# Antibody substitutions against a Eubacteriales zinc-finger domain-containing protein

Target, the zinc-finger domain-containing protein from Eubacteriales: MGKTFCRRCLMDEVLGEAEYVHMKEYISAIDDYIKTSEEEYEKRLSICKECDSLINGMCKLCGCFVEIRAAVKTNYCPNKNKYW

Starting Fv, numbered sequentially along each chain: VH: EVQLQESGPSLVKPSQTLSLTCSVTGDVDEEEAWSWIRKFPGNKLEYMGYIGSDGFAFYHPSLKSRISITRDTSKNQHYLQLSSVTTEDTATYYCANMMGDYWGEGTLVTVSA VL: DIVLTQSPATLSVTPGDSVSLSCRASQSIRKNLHWYQQKSHESPRLLIKYATTRASGIPSRFSGSGSGTDFTLSINSVETEDFGMYFCQQDKNLPLTFGGGTKLEIK

In silico complex, binder last:
């Protein structure tokens, strides 16, 4: 089993509690058909956690919250090196 | 090559809403994040906020109650609205990509009675 | 907010001099520090990204150093085109912030 990431730990300076709960609800409501598997999701987030482009849970390259972007299986890392 | 151009009024009265448009031309990347920055008299720069390719915006906390940044991907435009302006909002306003590689020419907005 | 303190506020030099501009962060920003140049009537121009990496097209006389809280922009043999404002900017934490700037002017 993969480790559970502390998703709030990435973004607690950017969002208030209500906005963070709303984001989690949005992610959990993503259609299973397009949703990244839990294993791949954790892999993607572990890569983003160590990335120099990460700013309080947001990727500087696309301005996206990585928790949202990583949750859609057809999305990809916006870096030219495609870390995921 | 990517080019950015700000447009909007150069004079706004106190208590009104300042509205600016940034038009992006050239080889536009749909994954780009877009920012608004302003330069006050006295050469002070303030990062006002940005809008990401996911449609979510972030705002400087001091502006959060009166700022809105939006985008229209089909027009390659993004917009700044700043409500309830005062003379302290007089500045040159720039749009830029988040990485800081591309900047608009800037537009001076004066807030005066 | 992370405060960036630039010093000196003004630096008067003769072309050919070598200079260093300081940027100090109120907390560690690792290497998330970028340098911009802004000449009169121009938009900001990215010089150095991530403390040490020159942006595309930037002359080799510009270099950056530092990490954590203390950062330096060095200009080896200042040219007349180099006079203007220099700003540091951090993107370690939101909100993104700029330093107060250093004016590089002819002596």
């Amino acid at each position: 089993m993969g480790k559970t990431f502390c998703r709030r730990c990435l973004m607690d300076e950017v969002l208030g509690e209500a906005e963070y709960v709303h984001m989690k609800e949005y992610i959990s409501a993503i259609d299973d058909y397009i949703k990244t598997s839990e294993e791949e999701y954790e892999k993607r987030l572990s890569i983003c956690k160590e990335c120099d482009s990460l700013i309080n849970g947001m990727c500087k390259l696309c301005g996206c919250f990585v928790e949202i972007r990583a949750a859609v299986k057809t999305n990809y890392c916006p870096n030219k090196n495609k870390y995921w | 090559e990517v080019q950015l151009q700000e447009s909007g009024p150069s004079l706004v009265k106190p208590s009104q809403t300042l509205s600016l448009t940034c038009s992006v031309t050239g080889d536009v990347d749909e994954e780009e994040a877009w920012s608004w920055i302003r330069k006050f008299p006295g050469n002070k720069l303030e990062y006002m906020g940005y809008i990401g390719s996911d449609g979510f915006a972030f705002y400087h906390p001091s502006l959060k109650s009166r700022i809105s940044i939006t985008r229209d991907t089909s027009k390659n435009q993004h917009y700044l609205q700043l409500s309830s302006v005062t003379t302290e909002d007089t500045a040159t306003y720039y749009c830029a990509n988040m990485m800081g590689d591309y900047w608009g020419e800037g537009t001076l907005v004066t807030v005066s009675a | 907010d992370i405060v960036l303190t630039q010093s000196p506020a003004t630096l008067s030099v003769t072309p050919g001099d070598s200079v260093s501009l300081s940027c100090r962060a109120s907390q560690s920003i690792r290497k998330n520090l970028h340098w911009y140049q802004q000449k009169s009537h121009e938009s900001p121009r990215l010089l150095i990204k991530y403390a040490t990496t020159r942006a595309s097209g930037i002359p080799s006389r510009f270099s950056g150093s530092g990490s954590g809280t203390d950062f330096t922009l060095s200009i080896n043999s200042v040219e007349t085109e180099d006079f203007g404002m220099y700003f540091c900017q951090q993107d370690k934490n939101l909100p993104l912030t700029f330093g107060g700037g250093t004016k590089l002017e002819i002596k």

All structures and binding outcomes here were predicted computationally, not measured.

## The heavy-chain loops and CDR-L3

Trial 1 made VH E31F, replacing a glutamate salt-bridged to target R69. The binder was predicted to end up binding about as well as before, so the starting Fv remained the working design. The phenylalanine lay against target C62, R69, Y76 and P78, and this packing may have offset the lost charge pair.

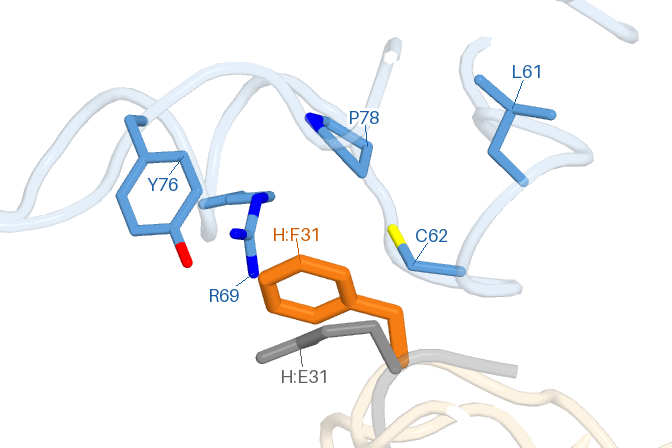
VH E31F near target C62, R69, Y76 and P78, with the old side chain gray, the new one orange and target residues blue. The close-ups each come from a single predicted structure, whose polar contacts are dashed; some don't hold up in repeat predictions, and the text doesn't count them.

Trial 2 made VH M99D/VL L96W. The methionine had rested on target K60 and L61, and the leucine on target I55. The pair greatly reduced predicted affinity and was dropped. No reliable binding pose emerged. Burying a carboxylate or crowding in a tryptophan could each have been responsible.

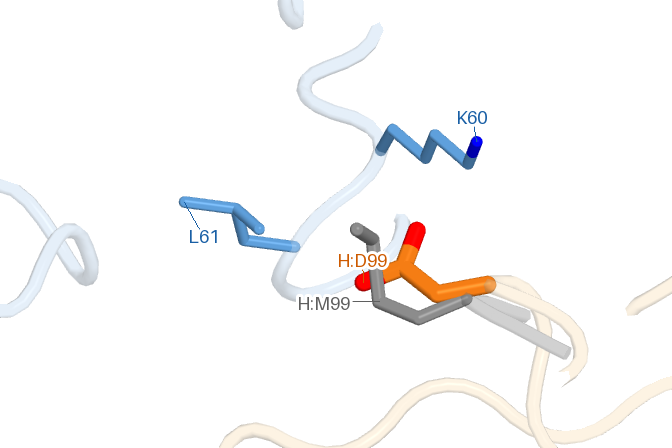
VH M99D overlaid on the earlier pose, with target K60 and L61.

Trial 3 made VH F58Y/VL L96V, at residues touching target V14 and I55, respectively. The mutant was expected to bind much as the working design did and was not kept. The tyrosine met target R7 and R8, while the shorter valine only grazed target I55, suggesting that snug contact there was dispensable.

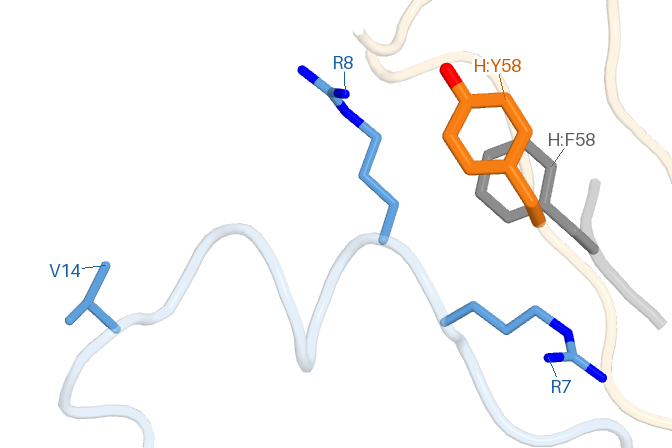
VH F58Y with target R7, R8 and V14.

Trial 4 made VL N93L/L94W. The asparagine had hydrogen-bonded to target E13. The leucine had contacted target V14 and I55, with its backbone bonded to target N56. The modelled interaction was essentially undisturbed, and the pair was set aside. VL L93 brushed target I55, and VL W94 lay on target N56, perhaps compensating for the lost hydrogen bonds.

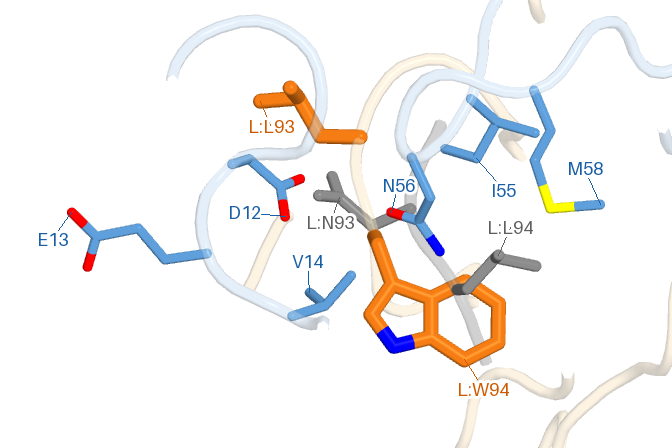
VL N93L/L94W with target E13, V14, I55 and N56.

## Around target D52, K60 and G63

Trial 5 made VL R30M/D91S. The arginine had only skimmed target D52, whereas the aspartate touched target I55 and formed a salt bridge with target K60. The binder was predicted to bind worse, and neither change was kept. Its pose was uncertain, but removing the lysine's charge partner seemed the likelier cause.

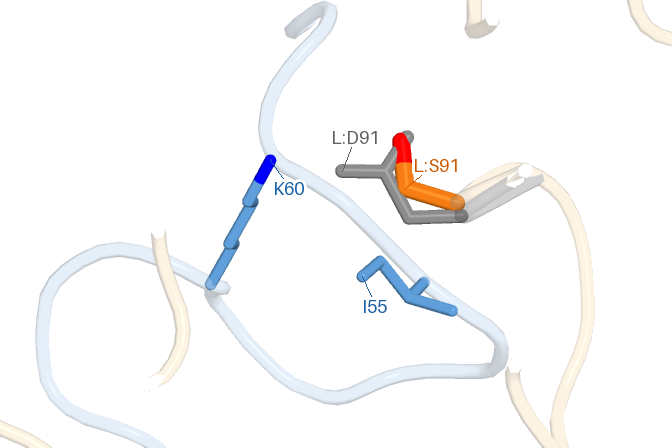
VL D91S overlaid on the earlier pose, with target I55 and K60.

Trial 6 made VL Y50K/L94S. The tyrosine had lightly touched target D52, S53 and K60, and the leucine sat against target V14, I55 and N56. These substitutions reduced computed affinity and were discarded. With no dependable pose, the reason stayed open, though serine offers little of leucine's nonpolar surface.

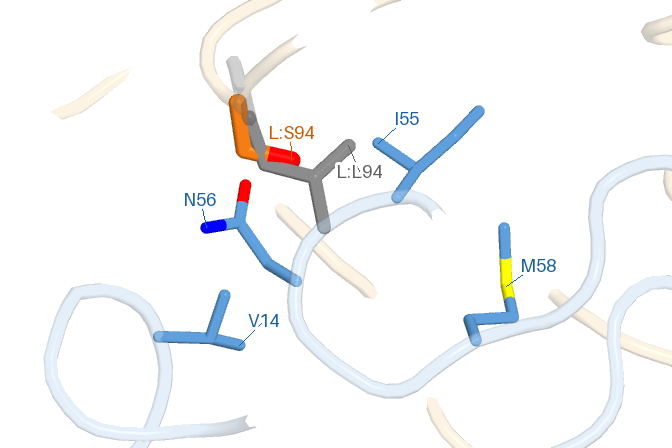
VL L94S with target V14, I55, N56 and M58.

Trial 7 made VH G52L/VL D91Y, replacing a glycine just touching target C62 and G63 and the aspartate paired with target K60. The mutant was expected to bind far less avidly than the working design and was dropped. It could not be placed reliably on the target. The salt bridge partner was again missing, and either bulky side chain may have clashed.

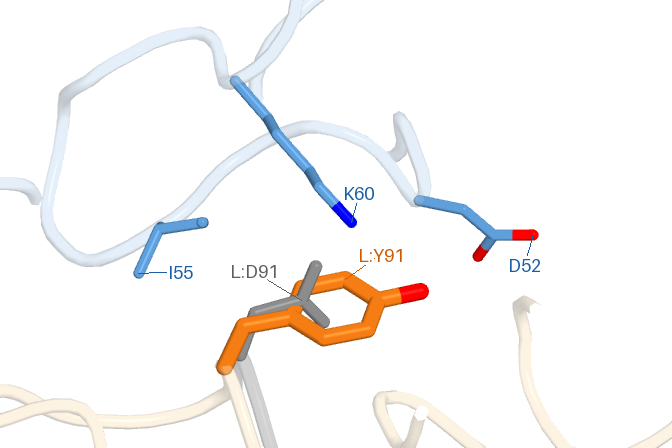
VL D91Y overlaid on the earlier pose, with target D52, I55 and K60.

Trial 8 made VH Y50R/VL Y50R. The VH tyrosine had rested on target M58 and G63, and the VL tyrosine had skimmed target D52, S53 and K60. The predicted interaction was about as strong as before, so the working design stood. VH R50 still touched target M58 and hydrogen-bonded to the target G63 backbone. VL R50 formed a salt bridge with target D52 but sat near the like charge of target K60, and two nearby hydrogen bonds disappeared. Gains and losses plausibly cancelled.

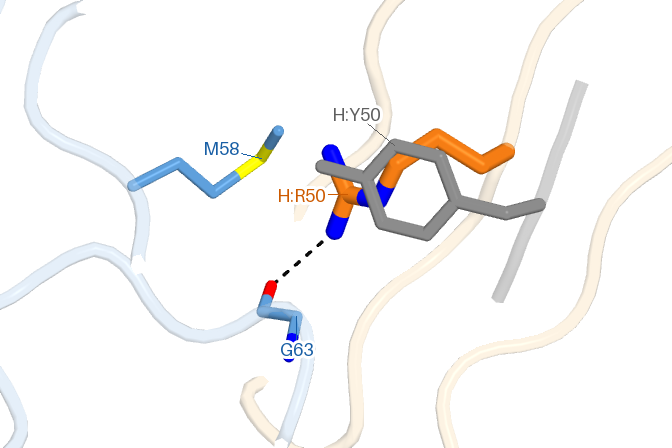
VH Y50R with target M58 and G63.

Trial 9 made VL K92I/L94H. The lysine had grazed target I55 and N56, beside the leucine's contacts with target V14, I55 and N56. The binder ended up with weaker predicted binding, and the pair was abandoned. No trustworthy pose explained this, although histidine may have suited the nonpolar neighbors poorly.

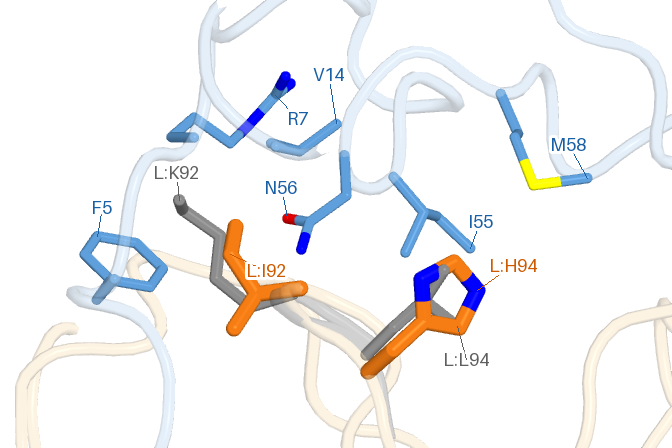
VL K92I/L94H with target F5, V14, I55 and N56.

## The VH rim and the CDR1 loops

Trial 10 made VH F56R, replacing a ring that lay on target F65 and I68. The substitution enhanced predicted affinity and entered the working design. The arginine lay against target M23. VH A33 gained a backbone hydrogen bond with target L61 and VL Y50 settled on target D52, while VH D54 lost its bond to the target F65 backbone. The flexible side chain may have let the whole Fv seat better.

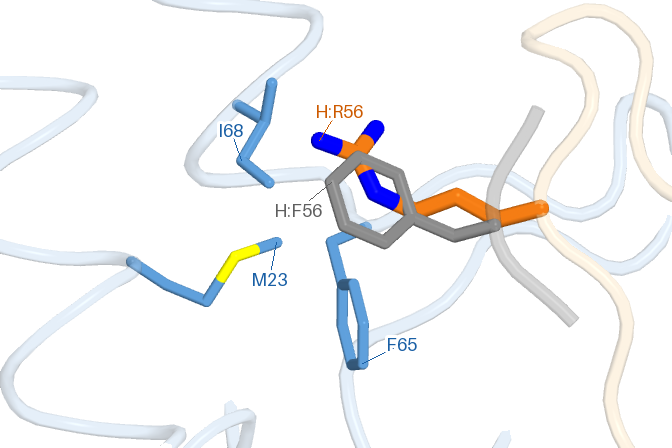
VH F56R with target M23, F65 and I68.

Trial 11 made VH E32Y/VL N32Q. The glutamate had just reached target L61, and the asparagine had hydrogen-bonded to the target D52 backbone. The mutant was expected to bind more avidly and became the working design. The tyrosine lightly touched target L61 and C62, and the glutamine preserved the hydrogen bond. Such similar contacts did not explain the gain.

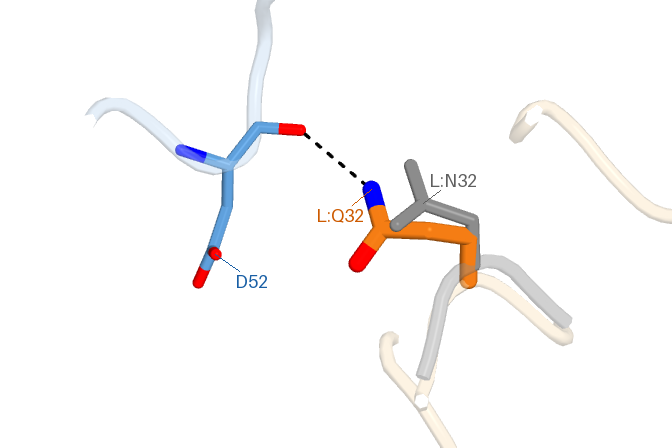
VL N32Q with target D52.

Trial 12 made VH E31Q/D54G, at the glutamate paired with target R69 and an aspartate resting on target C64. Due to these changes, the modelled interaction was undermined, and both were dropped. The glutamine hydrogen-bonded to target R69, while the glycine made no lasting contact. Since VH E31F had given up the salt bridge at no apparent cost, the missing aspartate was a plausible, unproven cause.

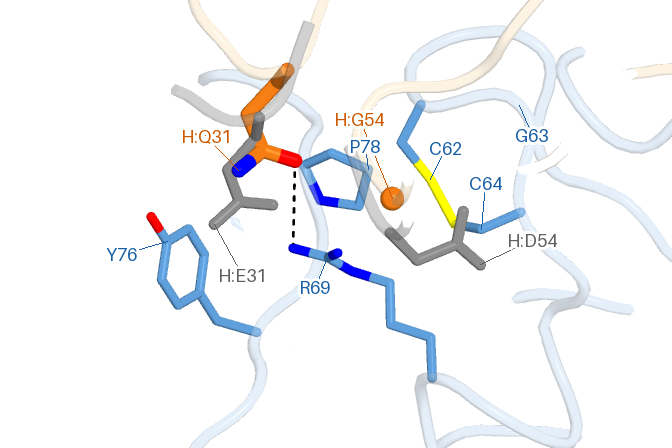
VH E31Q/D54G with target C62, C64 and R69.

## CDR-H2 and the light-chain edge

Trial 13 made VH S53R/VL N93Y. The serine had shared a backbone hydrogen bond with target C62, and the asparagine by then only grazed target E13, I55 and N56. The binder was predicted to bind worse, and the pair was not kept. The arginine retained the backbone bond and leaned on target C62. The tyrosine found no stable contact, and neighboring VL L94 lost its backbone bond to target N56, which pointed toward the light chain.

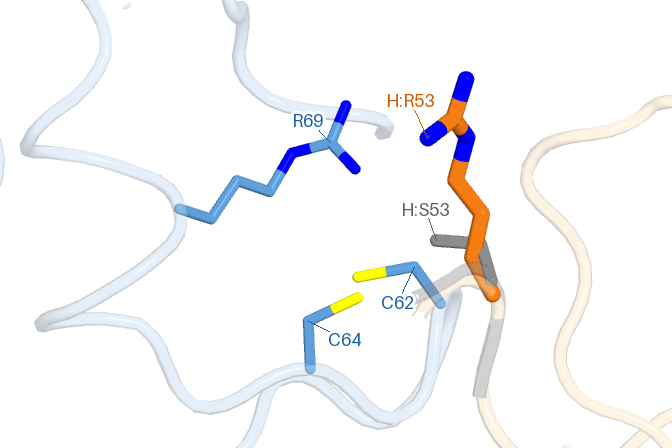
VH S53R with target C62, C64 and R69.

Trial 14 made VL N93Y alone, replacing the same lightly engaged asparagine. The substitution reduced predicted affinity and was discarded. The ring only brushed target N56, and the VL L94 backbone bond vanished again. Tyrosine may have disturbed the loop without adding useful packing, whereas VL N93L/L94W had perhaps made up for losing that bond.

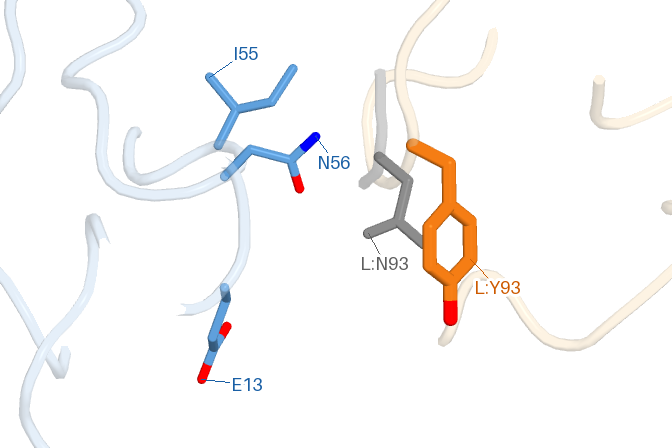
VL N93Y with target E13, I55 and N56.

Trial 15 made VH Y50F/G52S. The tyrosine had rested on target M58, and the glycine had skimmed target C62 and G63. The mutant was expected to bind more avidly, and both substitutions were carried forward. The phenylalanine stayed on target M58, while the serine fitted against target G63 and C64. Serine may have filled a gap too small for the leucine tried earlier, though neither substitution was tested alone.

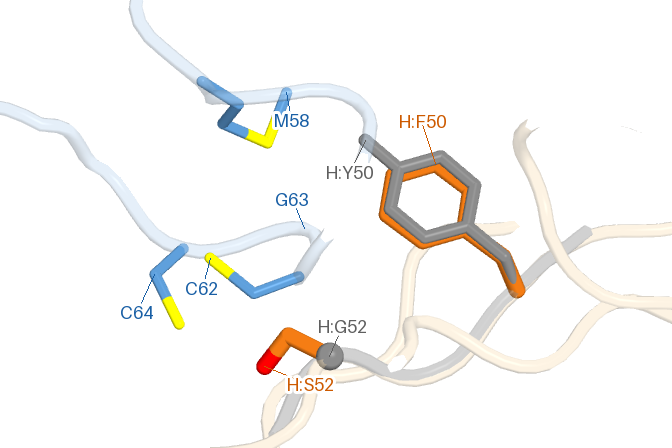
VH Y50F/G52S with target M58, C62, G63 and C64.

Trial 16 made VL Q27L/K92V. The glutamine had no persistent target contact, and the lysine only grazed target I55 and N56. The computed interaction was reinforced, and the pair joined the working design. Both new side chains packed against target F5. This hydrophobic cluster probably outweighed a few lost contacts and the approach of VL R30 to like-charged target R7. Isoleucine at VL 92 had appeared in a weaker variant, but with different neighbors.

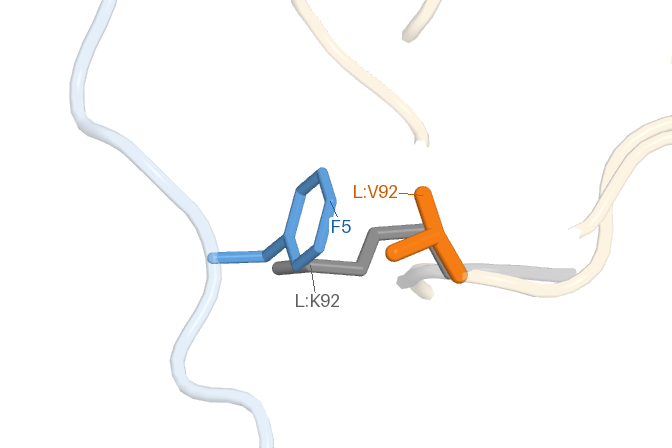
VL K92V with target F5.

Trial 17 made VL Y50T/L94Y. The tyrosine had lain on target D52, and the leucine on target I55 and N56. The binder ended up with weaker predicted binding, so the working design stood. The threonine had no consistent contact, and VL Y94 kept the backbone bond to target N56 without leucine's packing. Either loss could have mattered.

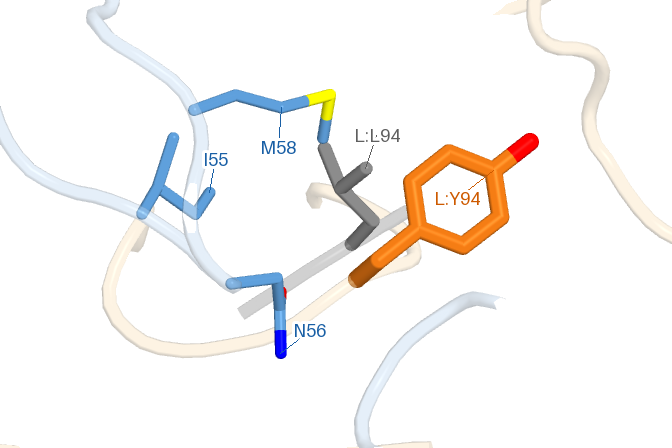
VL L94Y with target I55, N56 and M58.

## The complete interface

The best design came from trial 16 and carried VH E32Y/Y50F/G52S/F56R and VL Q27L/N32Q/K92V. It had a confidently modelled interface and was predicted to bind far better than the starting Fv.

Final sequence: VH: EVQLQESGPSLVKPSQTLSLTCSVTGDVDEEYAWSWIRKFPGNKLEYMGFISSDGRAFYHPSLKSRISITRDTSKNQHYLQLSSVTTEDTATYYCANMMGDYWGEGTLVTVSA VL: DIVLTQSPATLSVTPGDSVSLSCRASLSIRKQLHWYQQKSHESPRLLIKYATTRASGIPSRFSGSGSGTDFTLSINSVETEDFGMYFCQQDVNLPLTFGGGTKLEIK

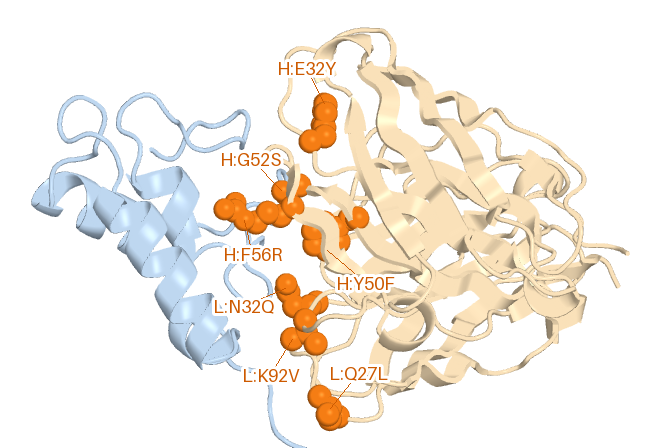
The final complex, with the target pale blue, the binder pale orange and side chains that differ from the start as orange spheres.

The predictions favored an acidic VL D91 against target K60, with nonpolar VH M98 and M99 covering target K60 and L61. Along target L61 to C64, they favored backbone hydrogen bonds from VH A33 and S53, a small serine at VH 52 and a retained VH D54. Phenylalanine at VH 50 suited target M58, and arginine at VH 56, beside target M23, was the only gain traced to a single substitution. Opposite target R69, VH 31 accepted glutamate or phenylalanine.

On the light chain, the predictions favored aliphatic residues at VL 27 and 92 around target F5, an amide at VL 32 for the target D52 backbone, and VL N93 and L94 against target I55 and N56. They disfavored tyrosine at VL 93. On the evidence of paired substitutions only, they also argued against removing the VL 91 charge, placing acid at VH 99, adding bulk at VH 52 or VL 96, and putting serine, histidine or tyrosine at VL 94.